Designing an antibody Fv against Vibrio acylphosphatase

The target, acylphosphatase from Vibrio: MNSIRSKFVVFGKVQGVGFRYHTRSFAVKLRIRGYAKNLIDGSVEVLTIASKENTSQIRDWLNIGPERAVVESVVLLEEKELIEESSVEGLELFTIL

The starting antibody Fv: VH: QVQLQQSGPELVKPGVSVKISCKASGYTFTRYDIYWVKQRPGQGLEWIGWIILFLGDTKYNEKFKGKATLTADTSSSTASMQLSSLTSEDSAVYFCARDDFEDNDYWGQGTSVTVSS VL: DIVLTQSPASLAVSLGQRATISCRASESVTFLDYKYLNWYQQKPGQPPKLLIYRASNLASGIPARFSGSGSRTDFTLTINPVEADDVATYYCQQTYKSLFTFGSGTKLEIK

Modelled complex:
């Protein structure tokens, strides 16, 4: 099946509280590629490249966050279906920026 | 505060199975994953696998597939590991730990399993 | 699997001196600025205790005489000065891949 590239922005108390690492921990276990990046306005941008099912699962995960976080909203900014079979590189599948 | 309380020591005969429990408290159980570590006497640490509590999914070190089975009961906040077909090589202390990269350090106290003939 | 090789396997150090423990990974555990390498201390009969996370960050409650450095495949734990309470075995751990692995361990003794 095709992968879906999704970009989310997570609002709330989500920087300096372990949110990006909590997100990466989940993503790596499911082999979701992408990144979690702190934005200047205090939100976190999350890009995912994953199956439809794993995209839904990580989206649900983003609404929870670690105990120190307070997630107020998760907004989907863009979504694009990809036809891609390029092999996974030797680099990090999901990274923190 | 976060605690992981493991079940008591086990003295068992070869060929049987044993189940070790790890009861979590002080946090929302499904927000973090639990992983398990084996340590034979005087030896190093071996990662066994984890259970993704949010999904109920497991991932195992290939060395422990067929030996260890990881489960969880979210209603009691308890993760468990069953070790099957025990041999003397399974005699060890087993730890549960919460999967967290930050400056958190949450391990169970360890459960000693002794397999004697 | 990422293999972590520690050296030396054991180390005897005089009180007040510097102890240096090396951890080498079979492949990089670093991406960009993030180093997925932790250090643990373990005393007999106890669970491991986190000392250093992400290669160089001191865990809560750990004295500043512990420090970590390194990147990619080569990492170092330094204890300076060594005190009697530091008698323990030290392990590195990588969390870069979902299959976590630990180093072989380094036993520190006071001579």
């Amino acid at each position: 099946m095709n992968s879906i590239r999704s970009k989310f922005v997570v609002f709330g108390k989500v920087q300096g509280v372990g949110f990006r690492y909590h997100t990466r921990s989940f993503a790596v276990k499911l082999r979701i590629r992408g990144y979690a990046k702190n934005l200047i306005d205090g939100s976190v941008e999350v890009l995912t490249i994953a199956s439809k099912e794993n995209t839904s699962q990580i989206r649900d995960w983003l609404n929870i966050g670690p105990e120190r976080a307070v997630v107020e909203s998760v907004v989907l900014l863009e979504e694009k279906e990809l036809i891609e079979e390029s092999s996974v590189e030797g680099l990090e599948l999901f990274t923190i920026l | 505060q976060v605690q992981l309380q493991q079940s008591g020591p086990e003295l068992v005969k070869p060929g049987v199975s044993v189940k070790i429990s790890c009861k979590a408290s002080g946090y929302t159980f499904t927000r973090y994953d639990i992983y398990w570590v084996k340590q034979r006497p005087g030896q190093g640490l071996e990662w066994i696998g984890w259970i993704i509590l949010f999904l109920g999914d497991t991932k195992y070190n290939e060395k422990f597939k067929g030996k260890a089975t990881l489960t969880a009961d979210t209603s009691s906040s308890t993760a468990s590991m069953q070790l099957s077909s025990l041999t003397s090589e399974d005699s060890a202390v087993y730890f549960c730990a919460r999967d967290d990269f930050e400056d958190n350090d949450y391990w169970g106290q360890g459960t000693s399993v002794t397999v004697s003939s | 699997d990422i293999v972590l090789t520690q050296s030396p396997a054991s180390l005897a150090v005089s009180l007040g001196q510097r102890a240096t423990i090396s951890c080498r990974a079979s492949e990089s555990v670093t991406f960009l600025d993030y180093k997925y390498l932790n250090w643990y201390q373990q005393k007999p009969g106890q669970p491991p205790k986190l000392l250093i996370y992400r290669a160089s960050n001191l865990a809560s409650g750990i004295p500043a005489r512990f420090s970590g450095s390194g990147s990619r495949t080569d990492f170092t734990l330094t204890i300076n000065p060594v005190e009697a309470d530091d008698v323990a075995t030290y392990y590195c751990q990588q969390t870069y891949k979902s299959l976590f692995t630990f180093g072989s361990g380094t036993k520190l003794e006071i001579k």

The target site includes a helical stretch from Tyr21 to Leu30, another from Gln57 to Ile64, and loops at Gly65 to Glu67 and Glu92 to Leu97. Antibody residues are always marked VH or VL, and unmarked residues belong to the target. Numbering is sequential along each chain.

Every structure and binding effect here is computed, not measured. Each design is compared with the parent sequence, meaning the best one so far.

1. What do VH D99W and E102L with VL Y34W and S98V do to predicted affinity? They reduce it sharply. No reliable complex emerges, so the new contacts are unknown. Tryptophan cannot supply the salt bridge that VH Asp99 makes to Lys29, and VL Tyr34, which hydrogen-bonds to Arg20, is also replaced. No single mutation can be blamed.

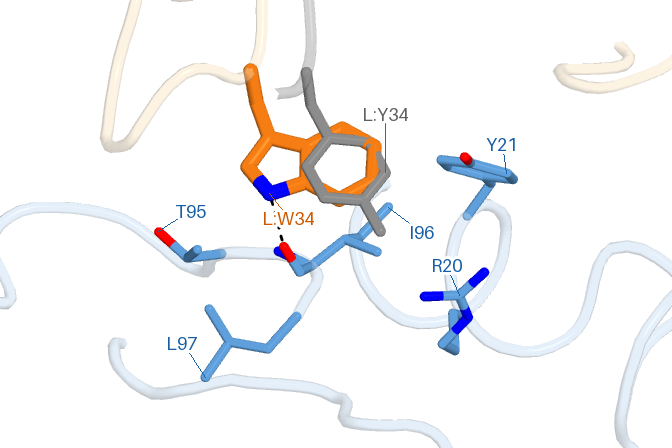
VL Y34W near Arg20, Tyr21 and Ile96, with the old side chain gray, the new one orange and target residues blue. Throughout, dashed lines are the polar contacts of just the one model drawn; the text goes by what most predictions agree on, which may be fewer bonds.

2. Do VH I52Y and L55F with VL R54M and Y96F improve predicted binding? No, they make it much worse, and the binding mode becomes uncertain. VH Ile52 and VH Leu55 both rest against Phe26, where larger rings may not fit. Methionine also lacks the polar group through which VL Arg54 hydrogen-bonds to Tyr21.

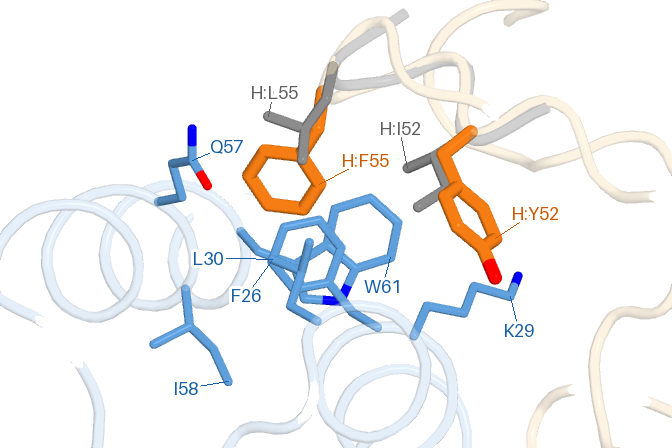
VH L55F and I52Y, overlaid on the parent's pose, near Phe26, Lys29 and Leu30.

3. What would you expect from VH F101G with VL F31Q? Expect much stronger binding, probably. VL Gln31 keeps the phenylalanine's contact with Thr95 and adds hydrogen bonds to it and to the Leu93 backbone, as suits an amide beside an exposed loop. VH Gly101 gives up packing against Tyr21 and Ser25, while VH Asp99 trades its bonds with Ser25 and Lys29 for one with Tyr21. Either mutation could drive the gain, and both are kept.

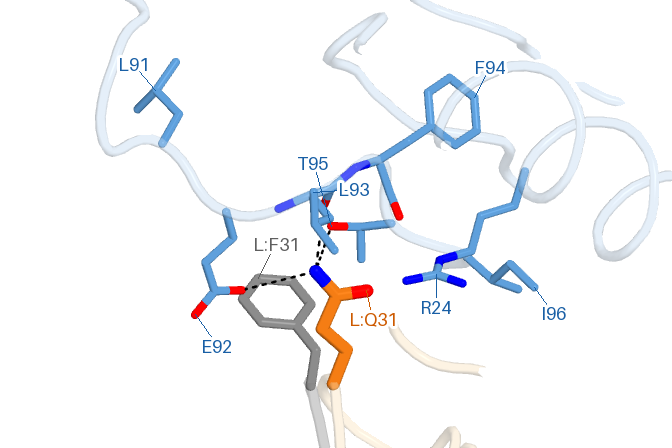
VL F31Q near Leu93, Phe94 and Thr95.

4. How do VH D100N and VL Y34N and S98D affect predicted affinity? They raise it. In the parent, VL Tyr34 only leans on Ile96, whereas the shorter asparagine hydrogen-bonds to that residue's backbone and to Tyr21. VH Asp99 regains its Lys29 salt bridge, which may also help. VH Asn100 loses a backbone hydrogen bond to His22, and VL Asp98 touches Val28 and Lys29 as serine did. This becomes the parent sequence.

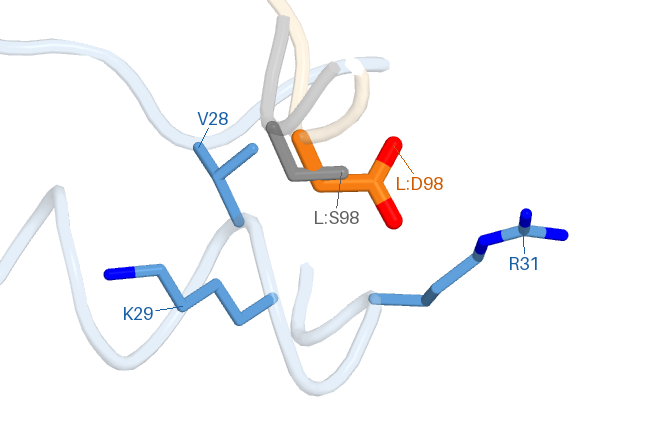
VL S98D near Val28, Lys29 and Arg31.

5. Is binding predicted to improve with VH N100R and VL N34Y and Y36L? No, it gets much worse. VL Tyr34 touches Tyr21 and Ile96 without the asparagine's hydrogen bonds, and VL Leu36 cannot hydrogen-bond to Arg24 as tyrosine does. VH Arg100 only grazes the target. Packing alone seems a poor substitute for these polar contacts.

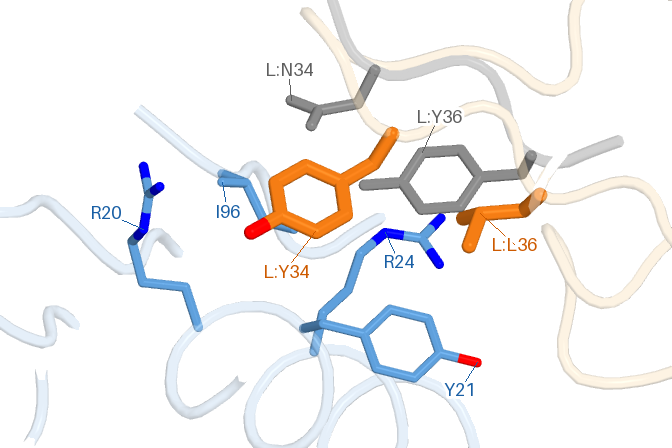
VL N34Y and Y36L near Tyr21, Arg24 and Ile96.

6. What should we expect from VH F54M with VL Q31Y and Y96F? Expect far weaker binding, most likely. The complex cannot be modelled with confidence, so any explanation is tentative. VH Phe54 sits against Phe26, Asp60, Trp61 and Ile64, a largely hydrophobic patch that may prefer a flat ring to flexible methionine. The amide linking VL Gln31 to Leu93 and Thr95 also disappears.

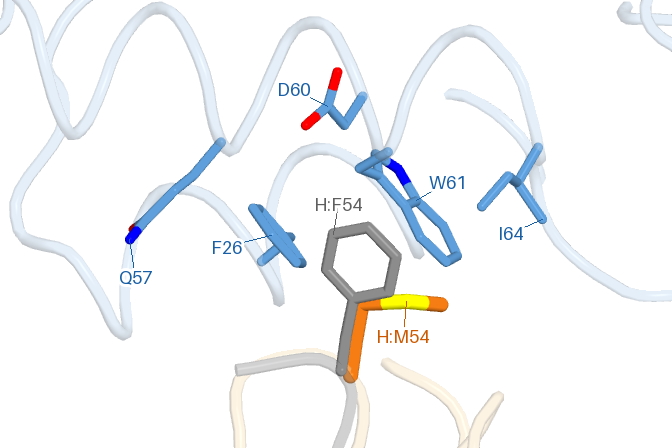
VH F54M near Phe26, Trp61 and Ile64.

7. What happens to predicted affinity with VH L55S and G101R plus VL L32W and R54G? It falls steeply. VH Ser55 hydrogen-bonds to Gln57 but abandons the leucine's contacts with Phe26 and Leu30. VH Arg101 brings a positive charge close to Lys29, and VL Gly54 loses hold of Tyr21. Any of these could hurt. VL Trp32 simply touches Thr95, as leucine does.

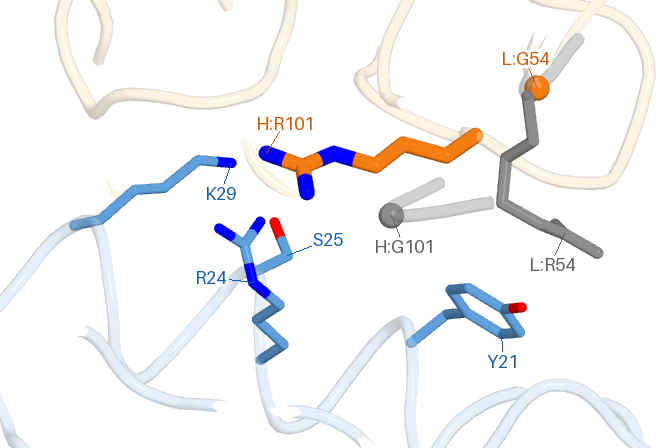
VH G101R and VL R54G near Tyr21, Ser25 and Lys29.

8. Do VL N34D, Y36R and D98E improve modelled binding? No, they make it worse. VL Arg36 replaces a hydrogen bond to Arg24 with a likely repulsion. VL Asp34 loses the bonds to Tyr21 and the Ile96 backbone, perhaps because a carboxylate cannot donate hydrogen bonds as an amide can. VL Glu98 gains a salt bridge to the target's Arg31, apparently too little to compensate.

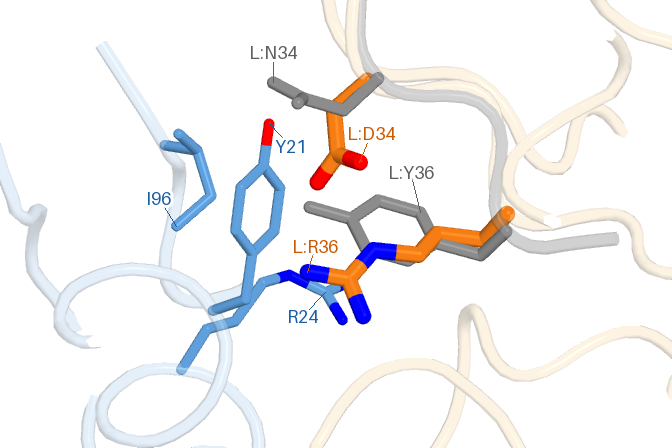
VL Y36R and N34D near Tyr21, Arg24 and Ile96.

9. What would you expect if VH F54L and VL R54I and D98H were applied? Expect much weaker binding, probably. There is no dependable structure to inspect. The design removes both the VH ring beside Phe26 and Trp61 and the VL arginine bonded to Tyr21, so it may loosen both chains at once.

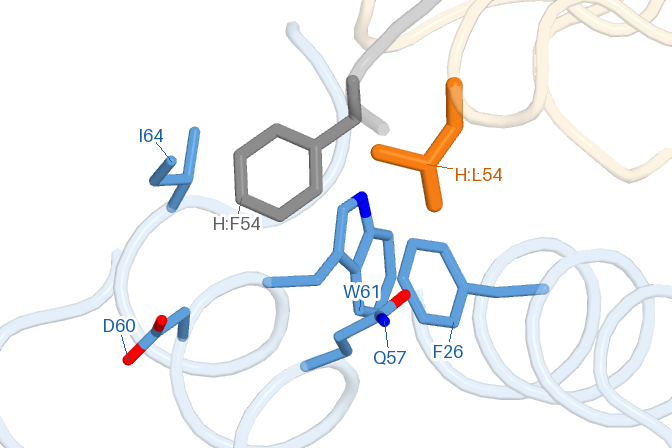
VH F54L near Phe26, Trp61 and Ile64.

10. What do VH G26Y, I52V and F54Y with VL Q31Y do to computed affinity? They lower it greatly. The smaller VH Val52 keeps Lys29 but no longer reaches Phe26 or Leu30. VH Tyr54 stays in the hydrophobic patch, though it loses Asp60, and VH Tyr26 finds no lasting partner. VL Tyr31 touches Thr95 without the glutamine's hydrogen bonds, again suggesting that this loop prefers an amide.

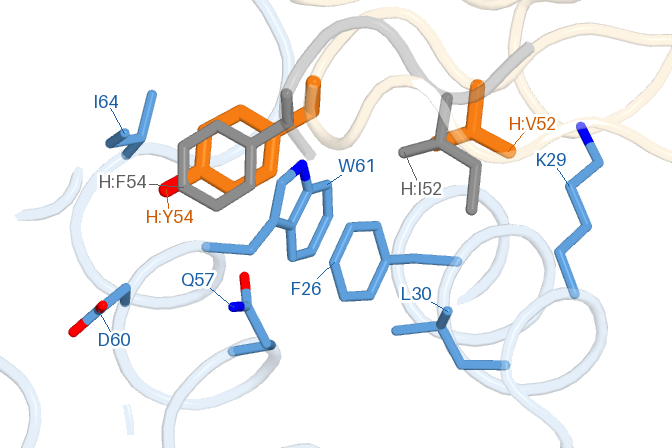
VH F54Y and I52V near Phe26, Lys29, Leu30 and Trp61.

11. Do VH F54Y and E102P with VL Q31R and D98R help predicted binding? No, it is far worse, and the antibody's placement is unclear. Proline removes the salt bridge from VH Glu102 to Arg68 and may distort its loop. The new VL arginines could also be unwelcome, particularly VL Arg98, which replaces a residue touching the positive Lys29.

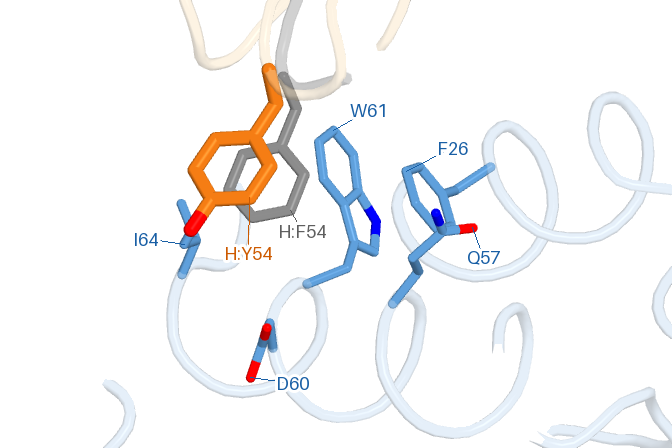
VH F54Y, overlaid on the parent's pose, near Phe26, Asp60 and Trp61.

12. What is the expectation for VH G26V, L55F and D99S with VL Y96I? Much weaker binding is likely. VH Ser99 forfeits the Lys29 salt bridge, and VH Phe55 keeps Phe26 and Gln57 but misses Leu30. VL Ile96 loses the tyrosine's contact with Leu93 and its backbone hydrogen bond to Arg24. VH Val26 makes no stable contact to offset these losses.

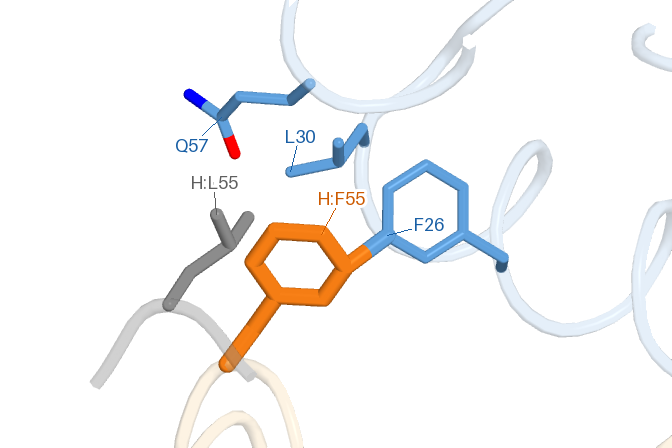
VH L55F near Phe26, Leu30 and Gln57.

13. What do VH N104L and VL D98S do to predicted affinity? They leave it about the same. VH position 104 has no persistent target contact with either side chain, and VL Ser98 touches Val28 and Lys29 just as aspartate does. The negative charge there seems dispensable. The parent sequence stays as it is.

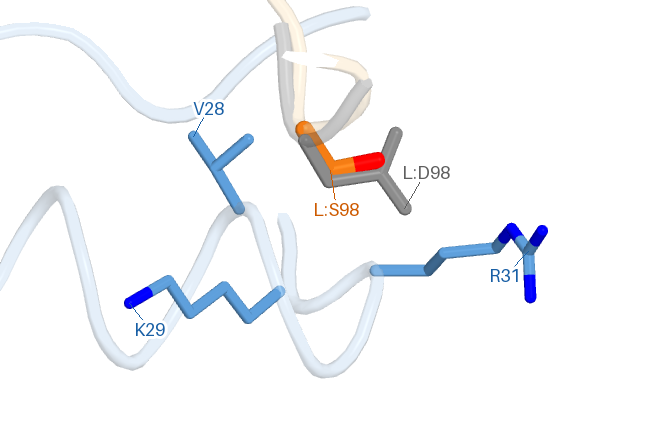
VL D98S near Val28, Lys29 and Arg31.

14. Does VH E102M with VL D98S, L99E and F100Y improve predicted binding? Yes. VH Met102 exchanges the Arg68 salt bridge for contact with Tyr21, whose ring suits a flexible hydrophobic chain. That is a plausible source of the gain, though it is not tested alone. VL Ser98 still touches Lys29, VL Glu99 makes no sustained contact, and VL Tyr100 only brushes Ser25. All four mutations are carried forward.

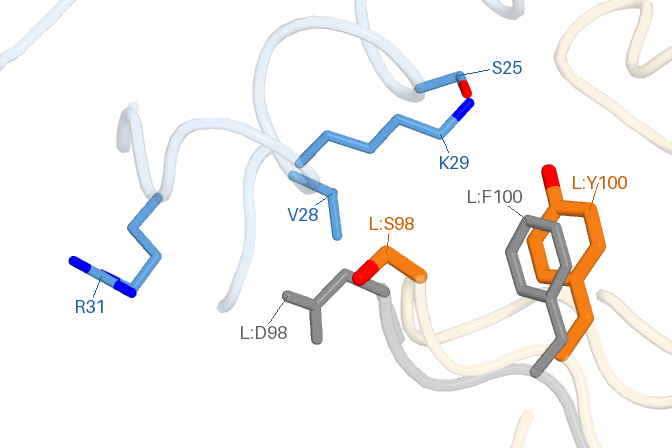
VL D98S and F100Y near Ser25, Val28 and Lys29.

15. What would you expect from VH Y32K and G101F with VL N34W and S98M? Expect far weaker binding, probably, with no trustworthy model of the complex. VH Tyr32 normally touches His22 and hydrogen-bonds to Glu67. Large rings also replace VH Gly101 and VL Asn34, both beside Tyr21, so crowding is a possible cause.

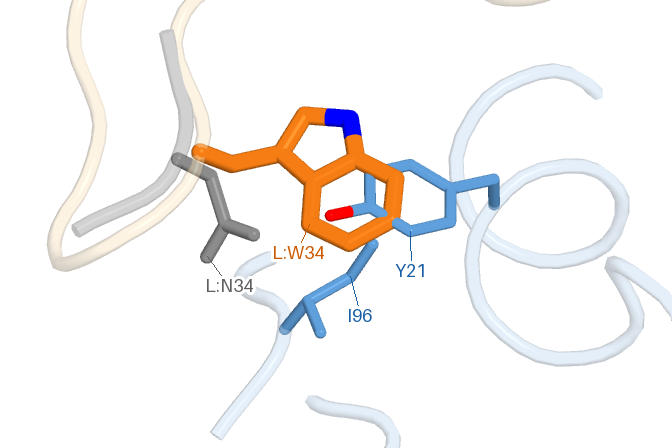
VL N34W, overlaid on the parent's pose, near Tyr21 and Ile96.

16. How do VH Y35S and VL Y96Q change predicted affinity? They reduce it greatly. VH Ser35 cannot reach Lys29 as tyrosine does. VL Gln96 keeps the backbone hydrogen bond to Arg24 but loses Leu93, and several other packing contacts fade. One or both rings may help hold the surrounding interface in shape.

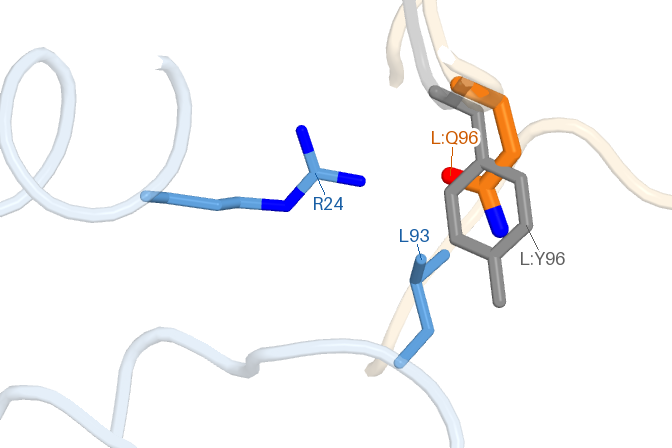
VL Y96Q near Arg24 and Leu93.

17. Are VH D33N, D99L and M102I predicted to improve binding? No, they make it much worse, and no convincing complex forms in the model. VH Asp33 and VH Asp99 both form salt bridges with Lys29, so neutralizing them could leave that lysine enclosed without a countercharge. Branched isoleucine may also fit Tyr21 less well than methionine.

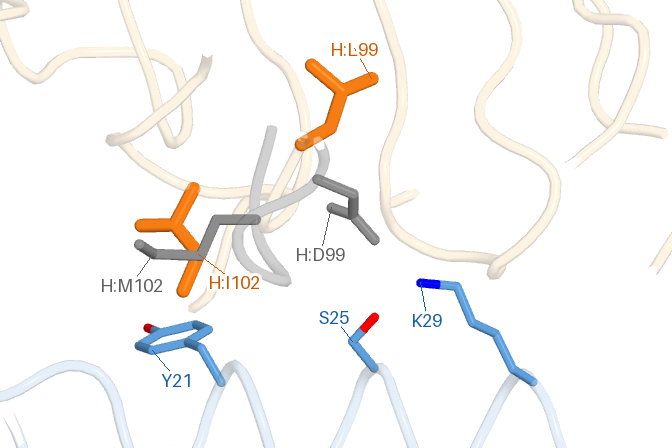
VH M102I and D99L, overlaid on the parent's pose, near Tyr21, Ser25 and Lys29.

18. What should we expect from VH F54L with VL Y36F and Y96F? Expect weaker binding, most likely. VH Leu54 retains Trp61 and Ile64 but loses Phe26 and Asp60. VL Phe36 keeps its packing but lacks the hydroxyl to bond with Arg24, while VL Phe96 preserves the tyrosine's contacts. The complex survives here, so F54L or Y96F alone may not explain the uncertain structures of earlier designs.

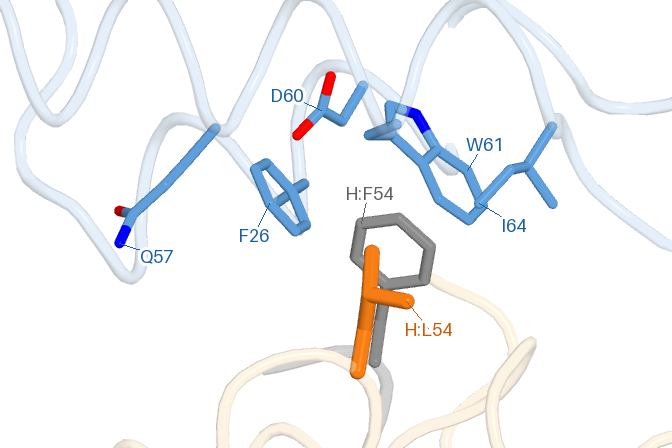
VH F54L near Phe26, Asp60, Trp61 and Ile64.

Design 14 is the best overall, with a confidently modelled interface and predicted binding far stronger than at the start. It carries VH D100N, F101G and E102M and VL F31Q, Y34N, L99E and F100Y.

Its sequence: VH: QVQLQQSGPELVKPGVSVKISCKASGYTFTRYDIYWVKQRPGQGLEWIGWIILFLGDTKYNEKFKGKATLTADTSSSTASMQLSSLTSEDSAVYFCARDNGMDNDYWGQGTSVTVSS VL: DIVLTQSPASLAVSLGQRATISCRASESVTQLDNKYLNWYQQKPGQPPKLLIYRASNLASGIPARFSGSGSRTDFTLTINPVEADDVATYYCQQTYKSEYTFGSGTKLEIK

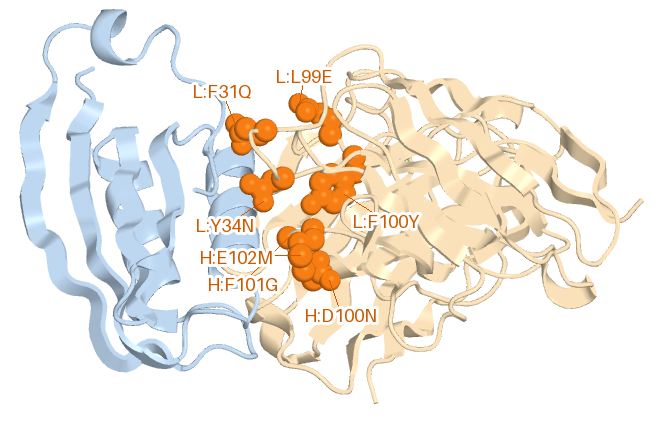
The final complex, with the target pale blue, the antibody pale orange and the side chains that differ from the start as orange spheres.

What does this target want from a binder? Because mutations come in groups, preferences at individual positions are inferences. The predictions favor covering the hydrophobic patch of Phe26, Leu30, Trp61 and Ile64 with VH Ile52, VH Phe54 and VH Leu55, each at its present size. They favor surrounding Lys29 with the negative charges of VH Asp33 and VH Asp99 and the rings of VH Tyr35 and VH Trp50. VH Tyr32 holds His22 and Glu67.

Along the Leu93 to Ile96 loop, the favored side chains are amides, VL Gln31 and VL Asn34, which can bond to the target's backbone. Tyr21 is best served by hydrogen bonds from VL Asn34 and VL Arg54, packing from VH Met102, and the room left by VH Gly101. Arg24 pairs with the hydroxyl of VL Tyr36 and the backbone of VL Tyr96, whose ring also covers Leu93.

The predictions disfavor positive charges beside Arg24 or Lys29, removing the acidic partners of Lys29, resizing the residues on the hydrophobic patch, and trading hydrogen-bonding amides for bulky rings.